Side-chain swaps in a nanobody designed against Immunity protein 10

The target is Immunity protein 10 of a polymorphic toxin system from Pseudomonadota.

Target sequence: MMTYDLYGVECLNLVSAKAQIEALAGILFEERDSTYHGGVYYLYGDNSSEHFVLKNNIDPYDGEPVEQEFSDYPVLLYVNATGRSLELMEILKRKAGFSLLRHEVF

Starting nanobody sequence: QVQLQESGGGLVQAGGSLRLSCKASGIILSSYDTTWYRQAPGKERELVALILRSGSSDTVDSVKGRFTISRDNVQNTVYLEMNNLKPEDTAVYYCNADPGRRRPDYWGQGTQVTVSS

In silico complex, binder last:
Amino acid sequence: MMTYDLYGVECLNLVSAKAQIEALAGILFEERDSTYHGGVYYLYGDNSSEHFVLKNNIDPYDGEPVEQEFSDYPVLLYVNATGRSLELMEILKRKAGFSLLRHEVF
Amino acid sequence: QVQLQESGGGLVQAGGSLRLSCKASGIILSSYDTTWYRQAPGKERELVALILRSGSSDTVDSVKGRFTISRDNVQNTVYLEMNNLKPEDTAVYYCNADPGRRRPDYWGQGTQVTVSS
């Protein structure tokens, strides 16, 4: 069973959020730079397994939020294809103040 | 003066069922993410089930298929339906309502569930 979670991050910039997630989730991000993802972003894993994407909530083509219904969150964390969704939710919510915005189980 | 009031706990034999209720006053639960936690004596509090304000819900693996979380927006109440109860489900069950955005969440006082073998 694979879960796709979206978290909203406020009150932390991208670099600070990266550091907290690495410590709490036990992962190491790779820094990437893409206009599609709004400039600098962070990636852990790949599409064949659990993978995280940490990015600014900015569409590079029009400057609008990537997640329009969650426009109040300047930073987004995608936790994709995870088997540890609720464990991560407790850690990220309780210790980093992240908001779980979307929770999809496949 | 926000209050969450859990009810529906009690003593039940293994294999039995209970329905817990978390009735809220002072807030509208459909604008909050609601979570059930439980804590057995001498153990850490653990997550059991969640329902997001969007209506999306889930349960932890240890209770999957046995427990169901739901929300009744008219009654402003979140339920935990517990079926096929086991002695390891014995705990105090707590309701939590989270407004998000780094604001303080709200807790109920808990309701005891005791499952005898």

Every structure and outcome described here is computed, and none rests on a binding measurement.

The first candidate applies D58E+R102K+D105G to the starting nanobody, which is the initial baseline. D58 in CDR2 lies against the target's H103 and hydrogen-bonds to it. In CDR3, R102 touches target C11 and bonds to the backbone of A96, while D105 forms a salt bridge with target R94. The result is a large predicted loss, and the binder can no longer be placed reliably on the target. Two of the swaps preserve charge and the third removes an acid, but their separate effects are unknown.

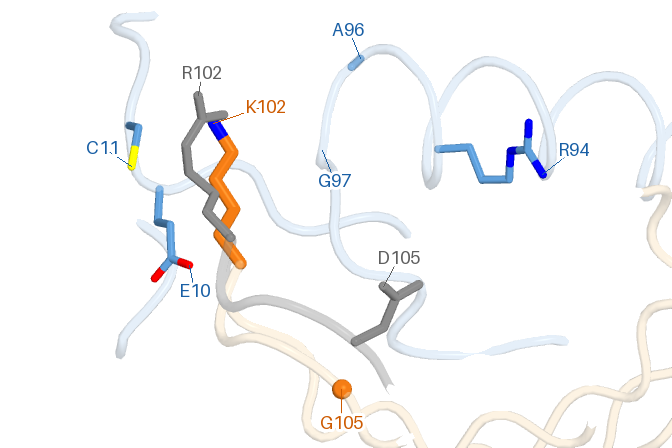
R102K and D105G near target E10, C11, R94 and A96, with old side chains in gray, new ones in orange and target residues in blue. The close-ups each come from a single predicted structure, whose polar contacts are dashed; only those that persist from model to model count as bonds in the text.

L52N+S56P+R101Q is also made from the starting design. In CDR2, L52 rests on the target's L100 and R102, and S56 hydrogen-bonds to the backbone of target H103. In CDR3, R101 lies against target E10, D72 and Y73, pairing with both acids. This candidate is a far poorer predicted binder, with no dependable pose. The swaps remove a hydrophobic side chain, a hydroxyl and a positive charge together, and any of these could contribute.

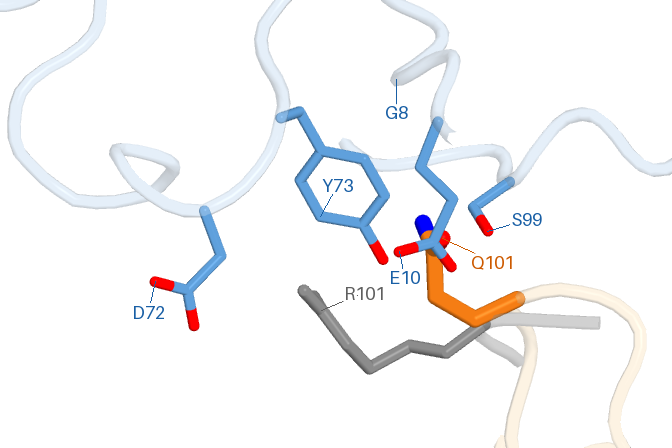
R101Q laid onto the baseline pose, with target E10, D72 and Y73.

In Y32I+D58N+G100L, only D58 has a firm partner to begin with, the target's H103. Y32 in CDR1 makes no consistent contact, and G100 in CDR3 just grazes target S99. A large predicted loss follows, and there is no trustworthy pose whose contacts could explain it.

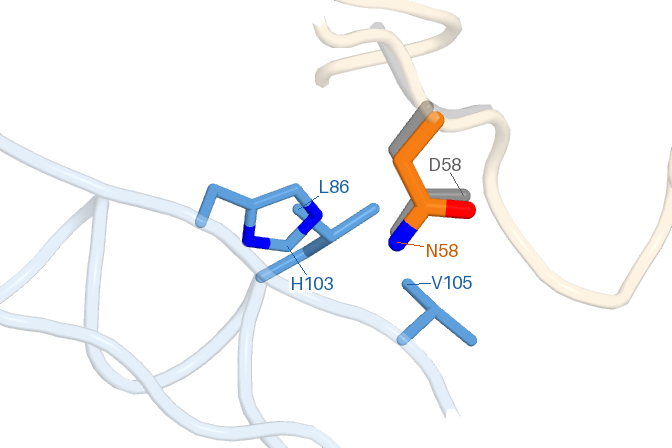
D58N beside target L86, H103 and V105.

R101K changes only the CDR3 arginine that meets the target's E10, D72 and Y73. Predicted binding is essentially unchanged, and the baseline keeps its arginine. The lysine retains the salt bridge to D72 and the contact with Y73, loses E10, and makes a backbone hydrogen bond to target S99. The salt bridge to E10 therefore seems dispensable, or else the new bond compensates for it.

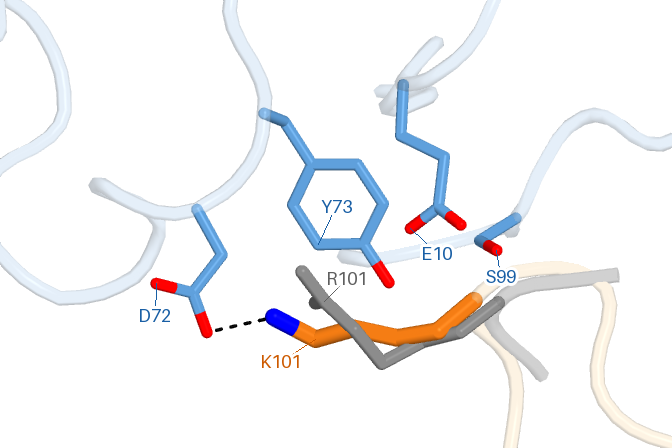
R101K with target E10, D72, Y73 and S99.

L52D+D58K+G100N replaces the leucine that rests on target L100 and R102, the aspartate bonded to target H103, and the glycine near target S99. It is a much poorer predicted binder and has no reliable placement. Putting a charge at a hydrophobic contact and reversing the charge at position 58 are both plausible costs, although neither is isolated.

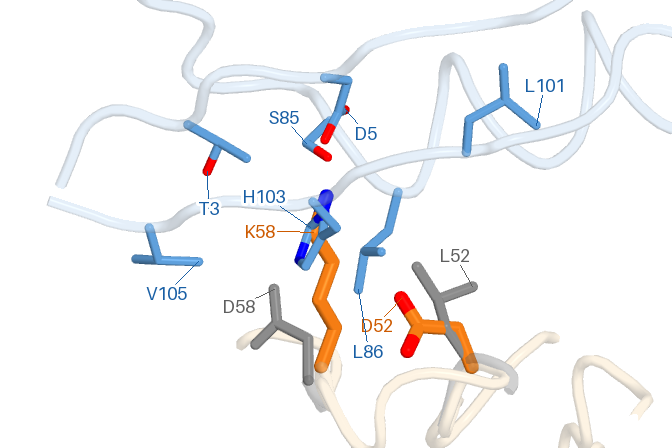
L52D and D58K laid onto the baseline pose, with target residues including L86, L101, H103 and V105.

S56P alone exchanges the CDR2 serine that hydrogen-bonds to the backbone of target H103. The swap brings a predicted loss, so the starting design remains the baseline. Proline only brushes H103. Elsewhere, binder L52 loses contact with target R102, binder D33 gains a salt bridge to target K93, and binder R45 no longer sits near the like-charged target R94. Proline cannot donate a hydrogen bond, and in this background the lost CDR2 contacts may outweigh the improved charge arrangement.

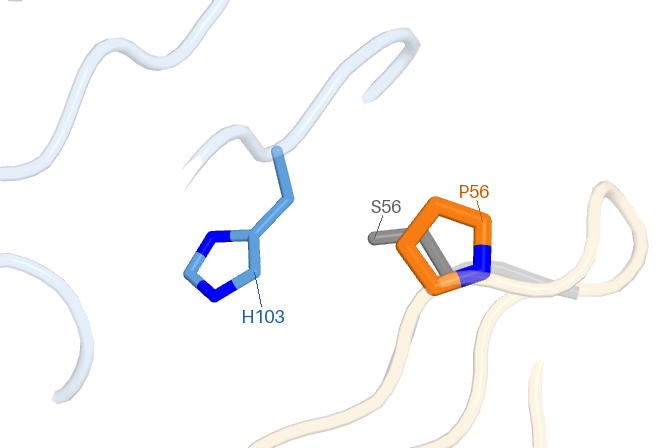
S56P next to target H103.

R101H puts an imidazole ring in place of the arginine that touches target Y73 and forms salt bridges with E10 and D72. This is a predicted gain, and the candidate becomes the baseline. Histidine lies against the same target loop residues and hydrogen-bonds to E10 and Y73, without the salt bridges. An acidic patch might be expected to prefer arginine or lysine, but here the fit and hydrogen-bond geometry of a compact polar ring appear to matter more than a full positive charge.

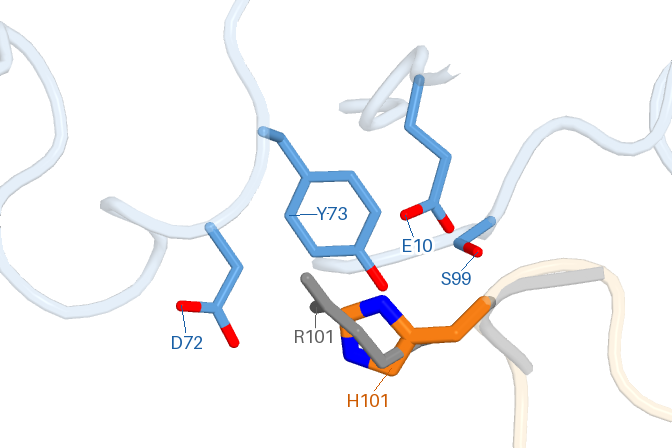
R101H among target E10, D72, Y73 and S99.

T59L+G100R+R102Y is built on the H101 baseline. T59 in CDR2 and G100 in CDR3 make only glancing contact with target L86 and S99, respectively. The binder's R102 here lies against target E10, C11 and G97 and bonds to the backbone of A96. The candidate is a better predicted binder, and all three swaps are carried forward into a new baseline.

L59 still hardly reaches L86. R100, however, lies along the target strand at S99 and L101 and hydrogen-bonds to the backbone of L100. Y102 keeps its predecessor's contacts and adds a bond to the backbone of target E10, while binder K64 loses a contact with target M1. The added CDR3 interactions are a likely source of the gain, though this comparison cannot assign it to any one swap.

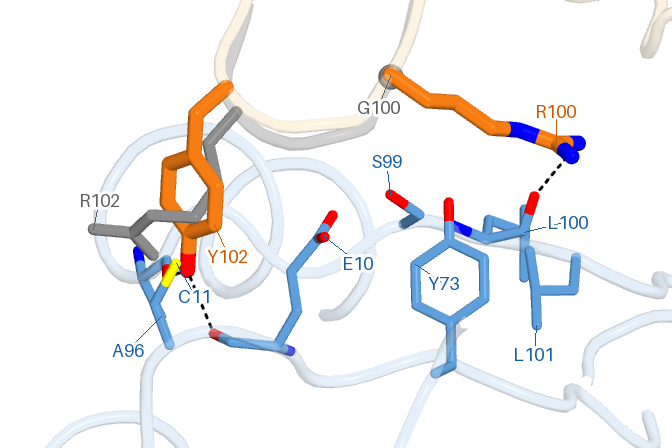
R102Y and G100R with target E10, C11, A96, S99, L100 and L101.

H101E introduces an acid where the histidine, in the current baseline, touches and hydrogen-bonds to the target's E10, D72 and Y73. The predicted loss is large. Glutamate keeps contact with E10 but brings its negative charge close to both target acids, and the neighbouring binder residue Y102 loses its hold on E10 and its bond to A96. Repulsion is the probable cause, and it appears to disturb more of CDR3 than the swapped position.

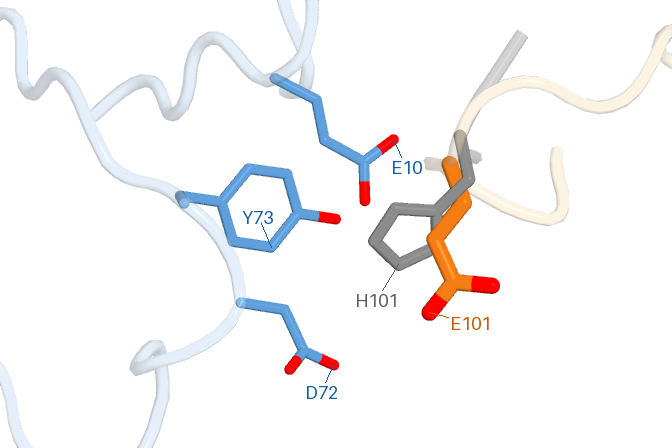
H101E facing target E10, D72 and Y73.

D105Q substitutes a neutral amide for the CDR3 aspartate that pairs with R94 on the target helix. This candidate is a poorer predicted binder. Glutamine finds no steady partner, which suggests that the salt bridge is useful and that polarity alone does not replace it.

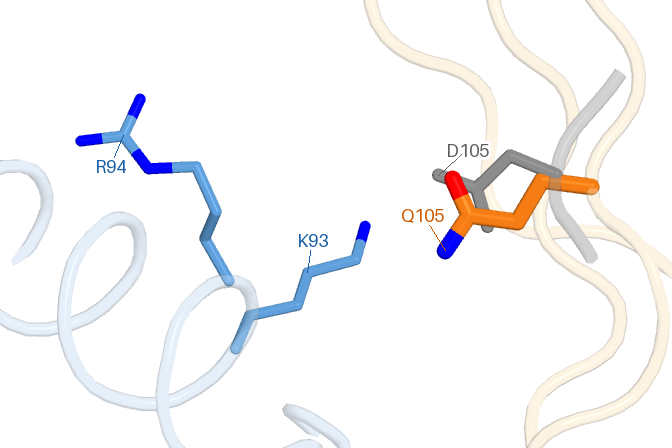
D105Q near target K93 and R94.

S56P is now applied to the baseline carrying L59, R100, H101 and Y102, where the serine still bonds to the backbone of target H103. Predicted binding stays about level, and serine is retained. Proline again makes little contact with H103, and binder R45 again ceases to lie near target R94, but this time L52 keeps its contacts. The same swap was costly in the starting design, so the value of the serine seems to depend on the rest of the interface, perhaps falling once CDR3 is better anchored.

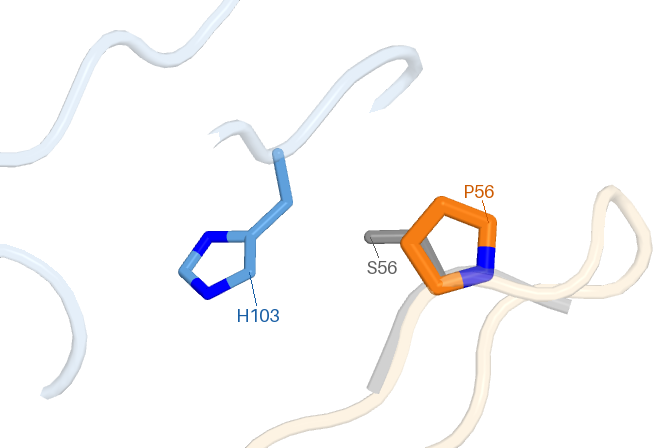
S56P and the nearby target residue H103.

H101N places a small amide at the CDR3 position where histidine engages target E10, D72 and Y73. A predicted loss results. Asparagine preserves the contacts and hydrogen bonds with E10 and Y73 but not with D72. Binder Y102 also loses its bond to the E10 backbone, while binder R45 is no longer close to target R94. Asparagine may be too small to span a patch in which arginine, lysine and histidine all reach D72.

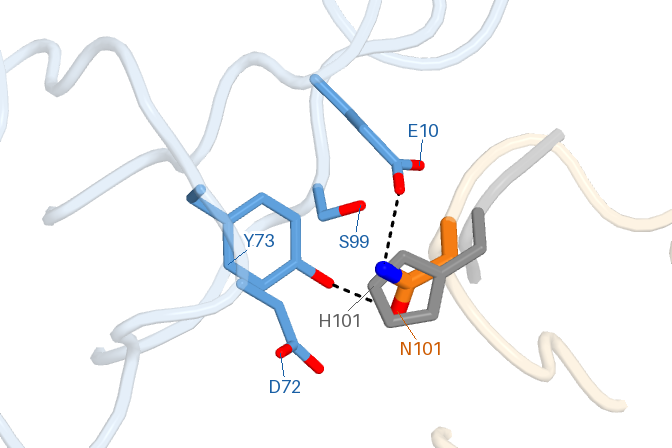
H101N with target E10, D72, Y73 and S99.

Y102F removes only the hydroxyl from the CDR3 tyrosine, which lies against target E10, C11 and G97 and bonds to the backbones of E10 and A96. The candidate is a far poorer predicted binder. Phenylalanine keeps the packing but makes neither hydrogen bond, and binder W107 gains a contact with target R94. One reading is that a bulky ring is unfavorable here when it covers polar backbone groups without offering them a partner.

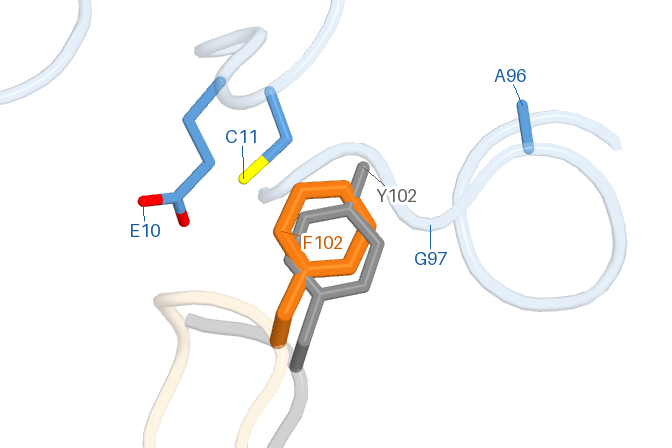
Y102F beside target E10, C11, A96 and G97.

R100W exchanges the CDR3 arginine that runs along target S99 and L101 and bonds to the backbone of L100. It produces a large predicted loss. Tryptophan still touches S99 and L101 and also reaches target F70, and binder D58 picks up target L86, but the backbone bond is gone. Additional packing apparently does not make up for a flexible, charged side chain that can donate a hydrogen bond to the strand.

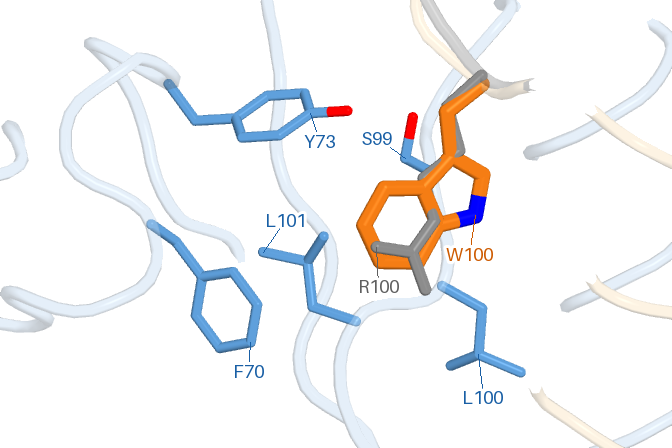
R100W with target F70, S99, L100 and L101.

Y102N replaces the tyrosine, with its packing on target E10, C11 and G97 and its bonds to the E10 and A96 backbones, by a short polar residue. There is no appreciable change in predicted binding, and tyrosine stays in the baseline. Asparagine only skims E10, C11 and G97. Binder H101 loses its bond to target Y73, and binder D58 gains contact with target L86.

These contacts do not readily explain the tolerance, and they show that missing hydrogen bonds cannot alone account for the phenylalanine result. A small polar residue may leave the target backbone accessible to water, whereas phenylalanine may shield it without bonding to it.

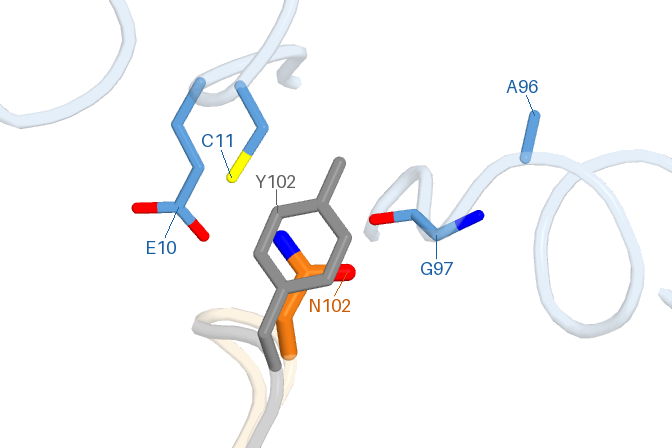
Y102N near target E10, C11, A96 and G97.

L52W enlarges the CDR2 leucine that sits on the target's L100 and R102. The outcome is a large predicted loss. The binder shifts on the target, with tryptophan now against M89, L100 and H103. Binder S56 and D58 both lose their hydrogen bonds to H103, and framework L47 leaves target M89. New contacts form from binder L50 and D58 to target L86 and from binder R100 to target L100. The indole is probably too large for the original space, forcing an arrangement that trades specific bonds for less useful packing.

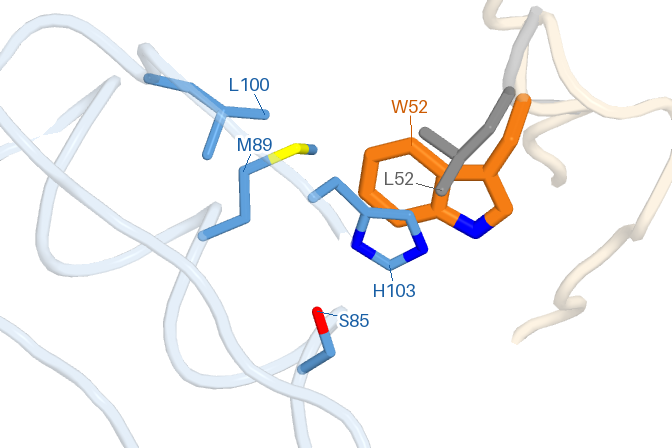
L52W with the baseline binder laid onto the new pose, showing target S85, M89, L100 and H103.

D98H alters the CDR3 aspartate that lies against K93 of the target helix and forms a salt bridge with it. This swap gives a poorer predicted binder. Histidine still touches K93 but makes no salt bridge, so the negative charge is likely what matters, as at position 105.

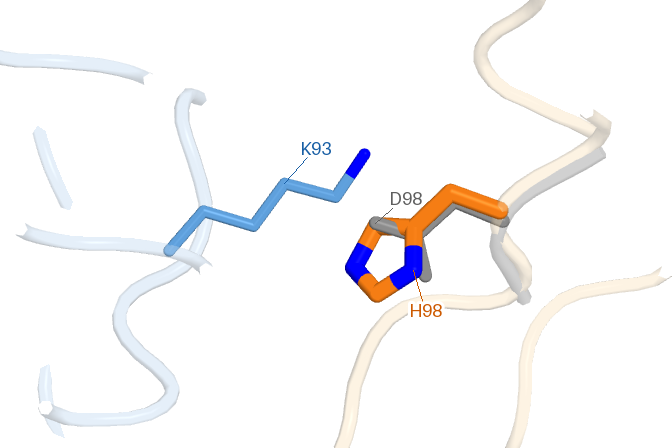
D98H beside target K93.

The best design overall carries T59L+G100R+R101H+R102Y. It is a far better predicted binder than the starting nanobody, and its interface is modelled with confidence.

Final sequence: QVQLQESGGGLVQAGGSLRLSCKASGIILSSYDTTWYRQAPGKERELVALILRSGSSDLVDSVKGRFTISRDNVQNTVYLEMNNLKPEDTAVYYCNADPRHYRPDYWGQGTQVTVSS

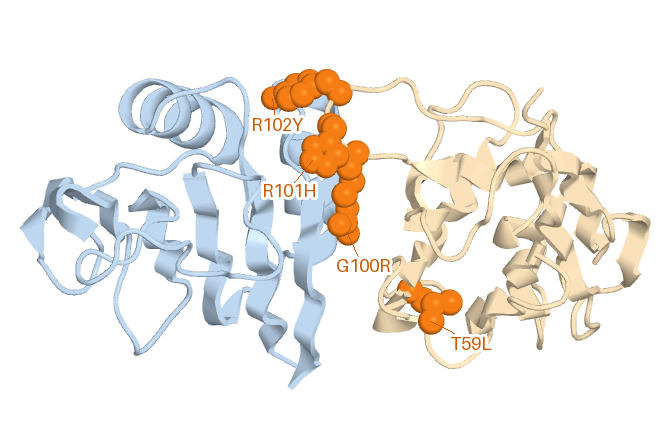
The whole final complex, with the target in pale blue, the binder in pale orange and the side chains that differ from the start as orange spheres.

Against this target, the predictions favor a CDR3 that combines close packing with hydrogen bonding. Binder position 101 does best with histidine across the target's E10, D72 and Y73; arginine, lysine and asparagine serve less well, and glutamate is strongly disfavored. Position 100 prefers arginine, which bonds to the target strand, over tryptophan. Position 102 accepts tyrosine or the small polar asparagine, but not phenylalanine. Aspartates at 98 and 105 are favored opposite the target's K93 and R94, and replacing either with an uncharged side chain is a predicted loss.

In CDR2, the predictions favor a moderately sized hydrophobic residue at 52, with S56 and D58 directed at target H103. The serine matters in one background but not in another, and D58 is changed only in combinations, all large predicted losses, so its own contribution is uncertain. Framework Y37 bonds to target E90 and R94, and L47 covers target L86, M89 and E90, though neither is varied. The clearest features to avoid, on these predictions, are negative charge facing E10 and D72, tryptophan-sized bulk at 52, and aromatic rings at 100 or 102 that lie on the target without bonding to its backbone.